# Designing a minibinder against an RCK N-terminal domain protein

Our target is an RCK N-terminal domain-containing protein from Sulfurovum, and the sequence we use may be just one domain of it. Opposite it we place a 93-residue helical minibinder.

Target sequence: MLLFGHPLIQTEQWFRVDLLSSIDLTPPNCTIVLADIEKYADIAKHCKENSVSFACEVSSIKQAVIANALNADYILCRDKRQAVEIQKVANEYLWSAKVISIIDDENDIESIAKLGIDGAVINSHIKSCLSQ

Starting binder: DEERVERMRAVARGPFDANQGERLLDRAVRHPSPEVRREVLRLALESFPRRAEEYRRLAERIPPRHAGKLERNHSRLVRLARRAARELERVDQ

A model of the two together, with the target as the first chain:
Amino acid sequence: MLLFGHPLIQTEQWFRVDLLSSIDLTPPNCTIVLADIEKYADIAKHCKENSVSFACEVSSIKQAVIANALNADYILCRDKRQAVEIQKVANEYLWSAKVISIIDDENDIESIAKLGIDGAVINSHIKSCLSQ
Amino acid sequence: DEERVERMRAVARGPFDANQGERLLDRAVRHPSPEVRREVLRLALESFPRRAEEYRRLAERIPPRHAGKLERNHSRLVRLARRAARELERVDQ
């Protein structure tokens, strides 16, 4: 199980971006976070073309399919029930994208692990580019 | 079923990354047929080192600022090939 944002586990920084030009303000080797794959598909295509790691927040299987087709490294989901359904699709079709649950704190780690989801990110690990 | 086994074969033949390689191994080791486990694990032993070398070569061709993701795919596929060898040995025990 992947885990991002836990103080005992050093992982790359994650920055929410809503403008293409904001990527230049992020450190090298970070992960770009897109709040909506359909709205920010142009930024997703830029990340793919330039080998920039990126994550997309989704709220449906449709959005998850689009995010994986655009080569997202991570598909983020806030709702555990939806994350389980997206994970089933990812397993069945051997997706490149990893399914990541957004959780509030470490108390949710055990439940995410028991659900068989690829990983979790603690919400505070997702920073705004302006709040670096 | 046979469709799921063919999907594993198709991944191993195509351009895959380390995430897809990991999912392929996870499915293969859980398959009830030792013959299917053996077949897919042998495909992984052949394809994962070849694909890892492709990632290494690609990483050499781009600026270091952008190479980290490609280098990570290289190192992960090397480790996944070692895992495939270990799992194949277990099928034969």
């Amino acid at each position: 199980m992947l885990l991002f944002g836990h103080p005992l586990i050093q992982t790359e920084q994650w920055f929410r971006v809503d403008l293409l030009s904001s990527i230049d303000l992020t450190p090298p080797n970070c992960t770009i976070v897109l709040a909506d794959i359909e709205k920010y598909a142009d930024i997703a295509k830029h990340c793919k073309e330039n080998s920039v790691s990126f994550a997309c927040e989704v709220s449906s299987i449709k959005q998850a399919v689009i995010a994986n087709a655009l080569n997202a490294d991570y598909i983020l989901c806030r709702d555990k029930r939806q994350a389980v359904e997206i994970q089933k699709v990812a397993n069945e079709y051997l997706w490149s994208a990893k399914v990541i649950s957004i959780i509030d704190d470490e108390n949710d780690i055990e439940s995410i692990a028991k659900l068989g989801i690829d990983g979790a990110v603690i919400n505070s690990h997702i920073k705004s580019c302006l709040s670096q | 079923d046979e469709e799921r086994v063919e999907r594993m074969r198709a991944v191993a033949r195509g351009p895959f990354d380390a995430n897809q390689g990991e999912r392929l191994l996870d499915r293969a080791v859980r398959h009830p047929s030792p013959e299917v486990r053996r077949e897919v694990l042998r495909l992984a032993l052949e394809s994962f080192p070849r694909r890892a070398e492709e990632y290494r070569r690609l990483a050499e061709r781009i600026p270091p600022r952008h190479a980290g993701k490609l280098e990570r795919n290289h190192s992960r596929l090397v480790r996944l090939a070692r895992r495939a060898a270990r799992e194949l040995e277990r099928v034969d025990q």

The site centers on a stretch of the target where a helix ending in Asn91, Glu92 and Tyr93 runs into a loop, Leu94 to Ala97, and then a strand bearing Lys98. The target's Asp73 and Asp118 add negative charge, and its Pro28 offers a further foothold.

Everything we will see, structures and binding effects alike, comes from calculation rather than experiment. A script picks the mutations, all in the binder, and we compare each design with the reference, meaning the best design so far. We begin with the starting binder in that role.

## R4Y and R65K

Our first design combines R4Y and R65K, and predicted affinity decreases sharply. In the binder's first helix, Arg4 forms a salt bridge with the target's Glu92, while Arg65, in a loop, rests against the target's Pro28. Neither replacement keeps a steady contact. Tyrosine lacks the charge for that bridge, but with both sites changed we cannot divide the blame.

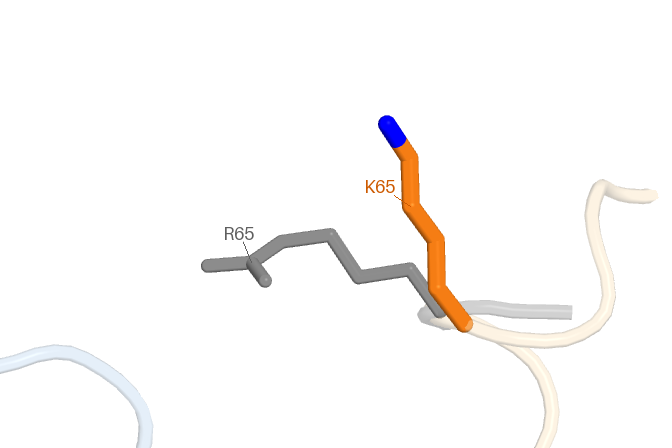
R65K with the old binder laid onto the new pose and no target residue near enough to draw; in close-ups, old side chains are gray, new ones orange and target residues blue. Dashes in these pictures mark polar contacts in a single prediction; the description keeps to bonds found in a majority of the models.

## V11I and R23Y

V11I with R23Y is strongly disfavored by the calculation, which finds no reliable way to seat the binder. In the reference, Val11 lies against the target's Leu94. Arg23, on the second helix, hydrogen-bonds to the target's Asn91 and the backbone of Trp95 and Ala97, and pairs with Asp118. A rigid, neutral tyrosine is unlikely to reproduce that network, though we have no trustworthy new contacts to check.

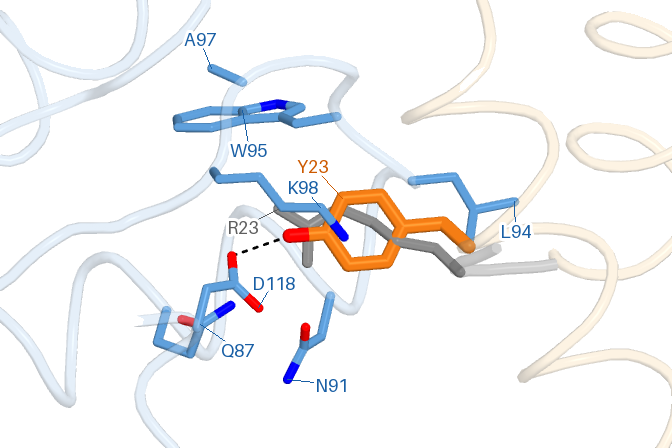
R23Y amid target residues including Asn91, Trp95, Ala97 and Asp118.

## E22P and I62M

With E22P and I62M we get a much poorer predicted binder. Glu22 loses its salt bridge to the target's Lys98, and proline, lacking a backbone NH, may also strain the second helix. The binder's loop position 62 merely grazes the target either way. Farther off, the binder's Asp17 gives up its hydrogen bond to the target's Ser96.

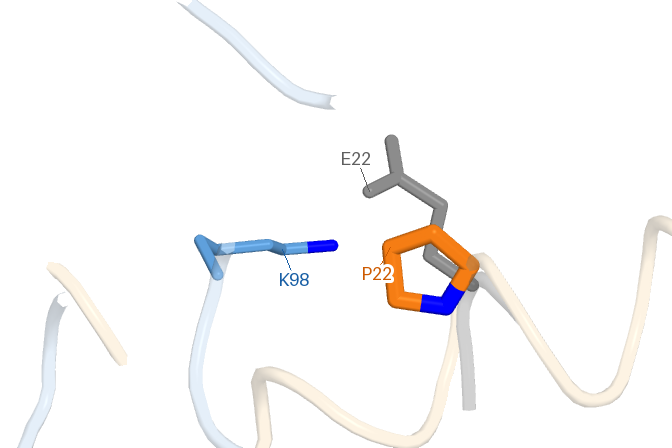
E22P beside the target's Lys98.

## Q20R and R27D

Next come Q20R and R27D, both in the second helix, and they are predicted to be very damaging. Arginine at 20 preserves the glutamine's contacts with the target's Leu94 backbone and Ser96. Aspartate at 27 still touches Leu94 but loses the hydrogen bonds to the backbone of the target's Asn91 and Glu92. Carbonyls at the end of a helix tend to repel negative charge, which may contribute.

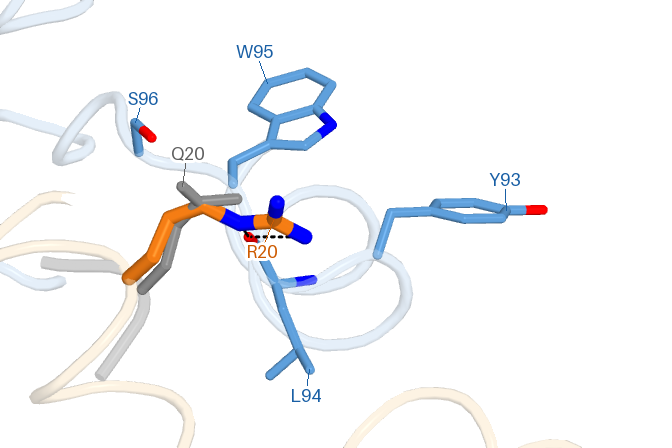
Q20R near the target's Tyr93, Leu94, Trp95 and Ser96.

## R7K and R27N

Pair R7K with R27N, and predicted affinity falls steeply. Lysine at 7, in the first helix, retains the salt bridge to the target's Glu92, but not arginine's hydrogen bond to that residue's backbone or its packing against Tyr93. The short Asn27 hardly reaches the target. Charge alone, it seems, may not replace arginine's broad, flat guanidinium group at 7.

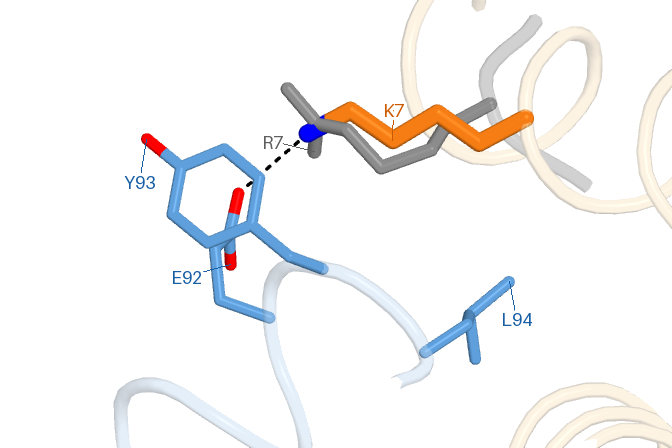
R7K with the target's Glu92, Tyr93 and Leu94.

## R4L and R27Q

The calculation heavily disfavors R4L together with R27Q. Leucine at 4 drops the salt bridge to the target's Glu92, and Gln27 holds only a hydrogen bond to the backbone of the target's Asn91. The binder's Arg7 also slips off the target's Tyr93, as it does in our first design. Both designs remove Arg4, hinting that it helps position the first helix.

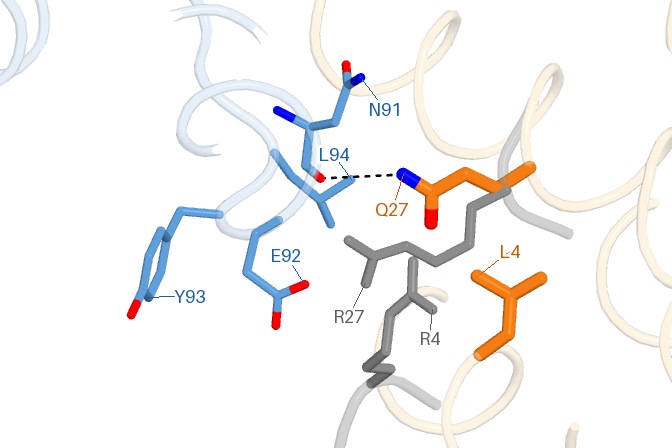
R27Q and R4L around the target's Asn91, Glu92, Tyr93 and Leu94.

## E22A and R27N

E22A and R27N make a poorer predicted binder. Alanine cannot supply Glu22's salt bridge to the target's Lys98, while Asn27 keeps just the bond to the target's Asn91 backbone. The loss is smaller than when R27N accompanies R7K, suggesting that position 7 is more sensitive than position 22.

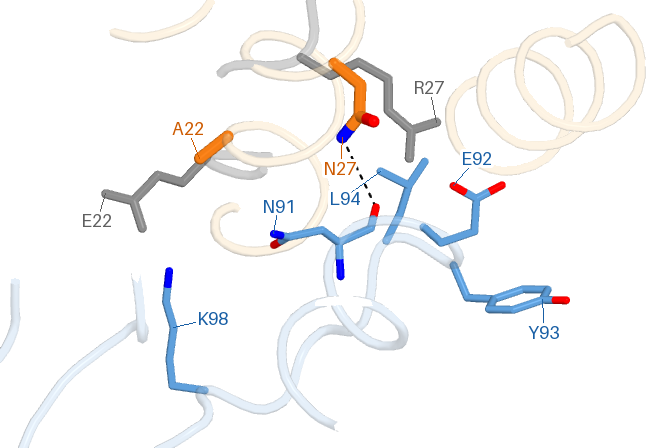
R27N and E22A with the target's Asn91 to Leu94 and Lys98.

## R23H and R27Y

When we introduce R23H and R27Y, predicted affinity decreases by a wide margin. His23 still touches the target's Leu94 and bonds to the Trp95 backbone, but arginine's links to Asn91, Ala97 and Asp118 disappear. Histidine is shorter and mostly neutral, probably a poor match for that aspartate. Tyr27 finds no lasting contact.

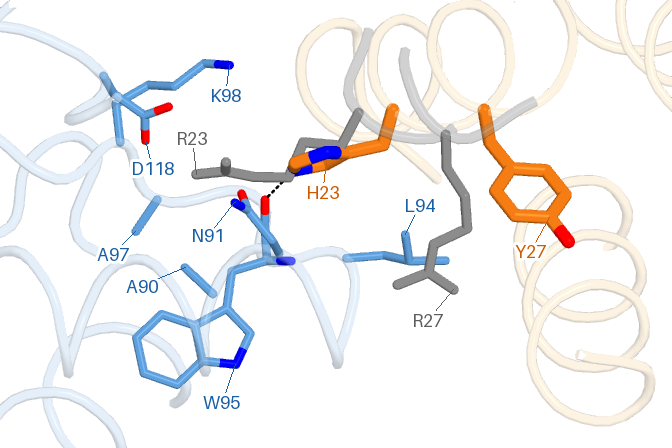
R23H and R27Y among target residues including Asn91, Leu94, Trp95 and Asp118.

## N19S and R27A

N19S with R27A is predicted to be tolerated, ending about level with the reference, which we keep. At the start of the second helix, serine does what asparagine does, bonding to the target's Ser96 backbone and touching Lys98. Ala27 only brushes the target's Leu94. So either Arg27's hydrogen bonds are dispensable, or the serine makes up for them.

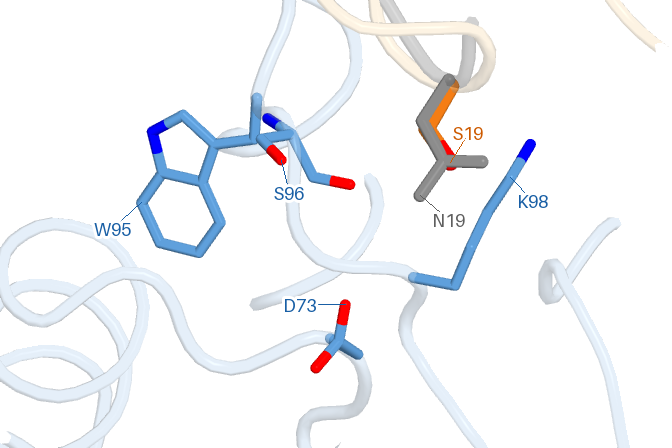
N19S near the target's Asp73, Trp95, Ser96 and Lys98.

## R23K and R27L

The combination of R23K and R27L is disfavored by the calculation. Leu27 keeps only the nonpolar contact with the target's Leu94. Lys23 preserves the charge and the bond to the target's Trp95 backbone, yet misses Asn91, Ala97 and Asp118. A single amino group apparently cannot serve as many partners as a guanidinium.

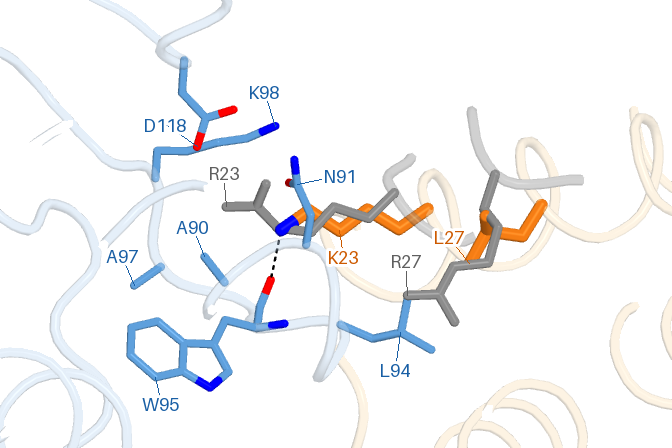
R23K and R27L with target residues including Asn91, Leu94, Ala97 and Asp118.

## N19M and R65W

Predicted affinity is essentially unchanged by N19M and R65W, and the reference stays. Met19 gives up the hydrogen bond but still lies against the target's Ser96 and Lys98. Trp65 takes over arginine's packing on the target's Pro28, a natural partner for an aromatic ring. Notice that the binder's Glu22 loses its salt bridge here with no net cost.

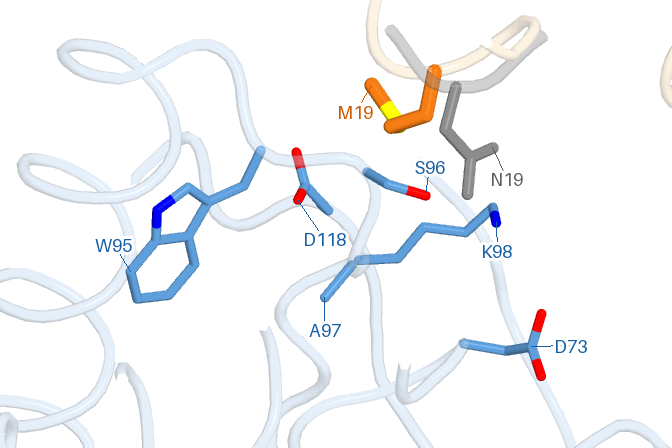
N19M beside target residues including Ser96, Ala97 and Lys98.

## N19S and R42E

N19S with R42E is predicted to be advantageous, and this design becomes our reference. Ser19 retains asparagine's contacts, and the binder's Lys69 now packs against the target's Asp73, although that also happens in designs with no gain. Position 42, in the third helix, has no steady target contact before or after. The contacts leave this improvement unexplained.

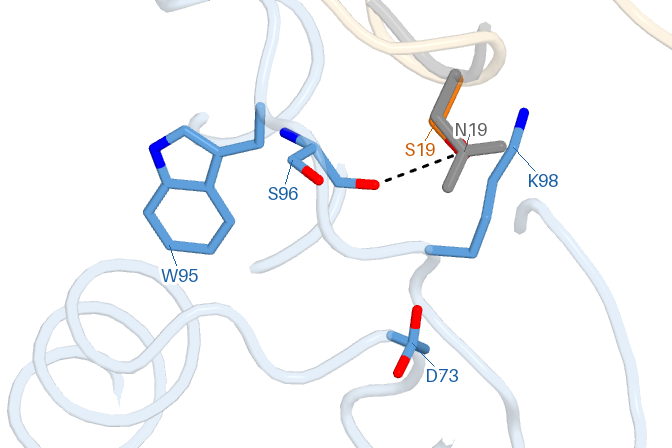
N19S with the target's Asp73, Trp95, Ser96 and Lys98.

## F16K and D17N

Adding F16K and D17N, in the loop before the second helix, gives a better predicted binder, and we carry both forward in a new reference. Lys16 rests on the target's Ser96, where phenylalanine has no steady contact. Asn17 hydrogen-bonds to that serine's backbone, perhaps because its amide can donate to a carbonyl as aspartate cannot. The binder's Ser19 releases Ser96, while its Gln20 gains packing against the target's Trp95. We cannot credit either mutation alone.

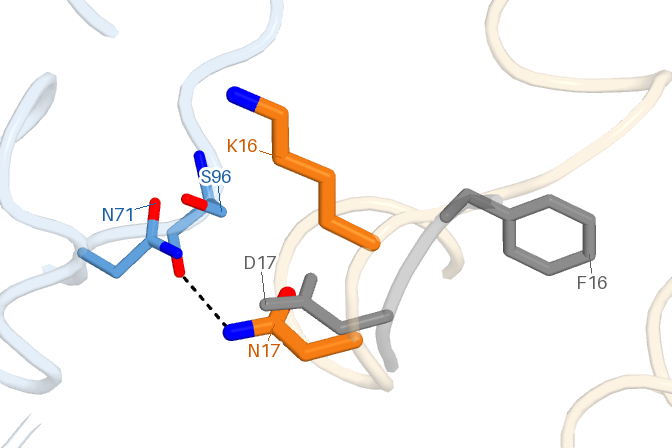
D17N and F16K near the target's Asn71 and Ser96.

## R7F and R65K

For R7F with R65K, predicted affinity drops drastically, and no dependable pose emerges. Phenylalanine can offer neither Arg7's salt bridge nor its backbone hydrogen bond to the target's Glu92. In the current reference, Arg65 packs on the target's Pro28 and bonds to the backbone of Thr26 and Asn29. Lysine may cover the proline less well than a flat group does, but both designs containing it also lose a first-helix arginine.

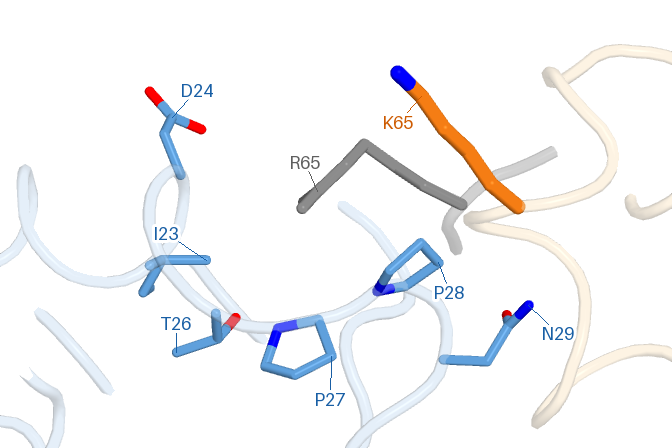
R65K laid onto the earlier design's pose, beside target residues including Thr26, Pro28 and Asn29.

## V11A and R76A

The calculation is indifferent to V11A with R76A, so we adopt neither. The smaller Ala11 scarcely touches the target's Leu94, though the binder's Gln20 now packs there. In the fourth helix, Ala76 removes a positive charge from beside the target's Lys98. Both changes may be minor, or lost packing and relieved repulsion may cancel.

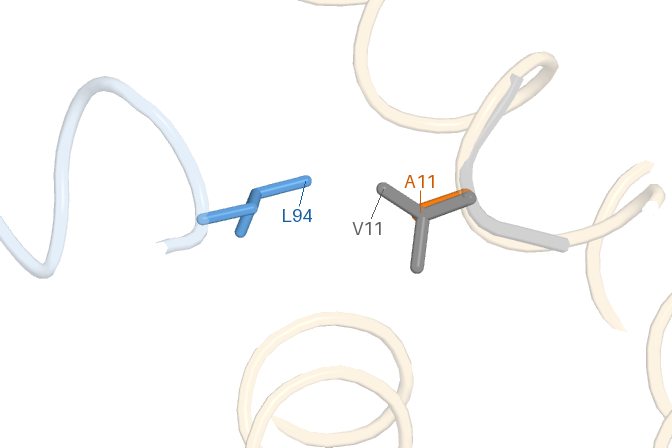
V11A next to the target's Leu94.

## M8L and R27F

M8L and R27F leave predicted affinity about where it is, and the reference holds. Position 8, in the first helix, only skims the target's Leu94 with either side chain. Phe27 trades arginine's hydrogen bonds for packing against the target's Asn91 and Leu94. Again a design manages without Arg27, so the earlier losses may owe much to its partner mutations.

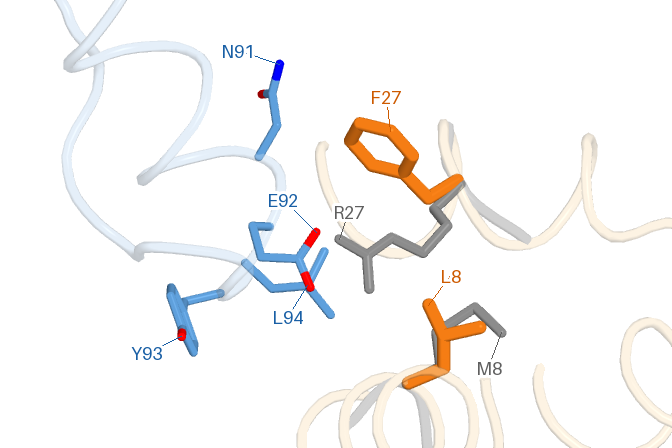
R27F and M8L with the target's Asn91, Glu92, Tyr93 and Leu94.

## S19Q and R23S

A far poorer predicted binder results from S19Q and R23S. Gln19 adds hydrogen bonds to the backbone of the target's Asp73 and Ser96. Ser23, however, exchanges arginine's whole network for a bond to the target's Lys98, and the binder's Glu22 loses its salt bridge. Since position 19 accepts varied side chains, the shortening at 23 is the likelier cause.

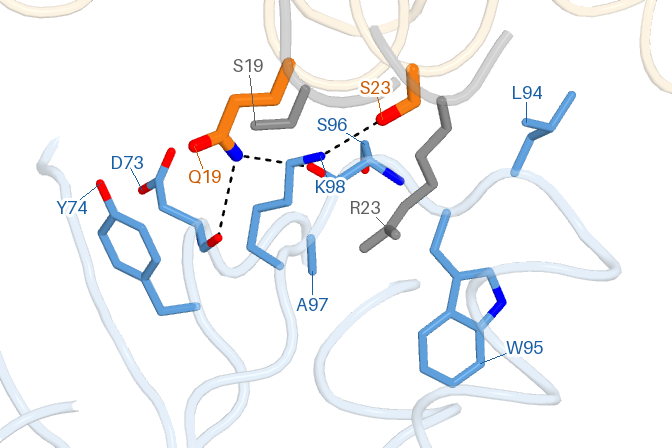
R23S and S19Q among target residues including Asp73, Ser96 and Lys98.

## E22K and R23K

E22K combined with R23K is predicted to be severely damaging. Lys22 cannot pair with the target's Lys98 and may repel it. Lys23 keeps the bonds to the backbone of the target's Trp95 and Ala97, but once more misses Asn91 and Asp118. Neither mutation is kept.

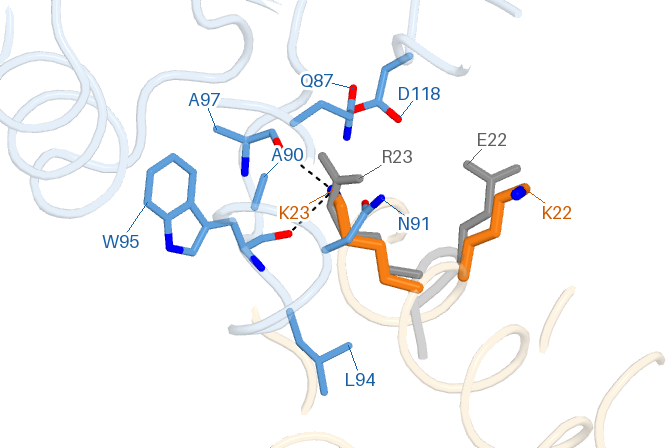
R23K and E22K with target residues including Asn91, Trp95, Ala97 and Asp118.

## What this target wants

Our best design carries F16K, D17N, N19S and R42E. It is a far better predicted binder than the start, with a confidently modelled interface.

Final binder: DEERVERMRAVARGPKNASQGERLLDRAVRHPSPEVRREVLELALESFPRRAEEYRRLAERIPPRHAGKLERNHSRLVRLARRAARELERVDQ

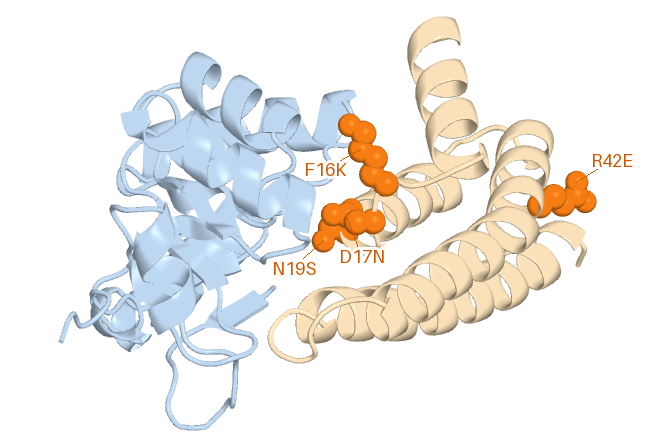
The final complex, with the target in pale blue, the binder in pale orange and side chains that differ from the start as orange spheres.

So what do the predictions favor? Remember that mutations come in pairs, so claims about single positions are inferences. The clearest preference is for arginine at binder position 23, joining the target's Asn91, loop backbone and Asp118. Arginines at 4 and 7 are favored too, holding the target's Glu92. Every design that replaces one of these three fares worse, even when lysine preserves the charge.

Around the target's Ser96, the predictions favor the binder's Lys16 and Asn17 together, with Gln20 bonding to the target's Leu94 backbone. Ser19 and Glu42 are also favored as a pair, for unclear reasons. Glutamate is the best-supported choice at 22, opposite the target's Lys98, although its salt bridge is not always needed.

Binder position 65 appears to suit a flat side chain, arginine or tryptophan, against the target's Pro28, and in the final model the residues around it engage the target's Asn29, Ser51 to Ser53 and Asp73. There is latitude at binder positions 8, 11, 19, 27 and 76, at least in certain combinations.

The predictions argue against proline or positive charge at 22, and more tentatively against aspartate at 27 and lysine at 65. Above all, they favor keeping the binder's arginines at 4, 7 and 23.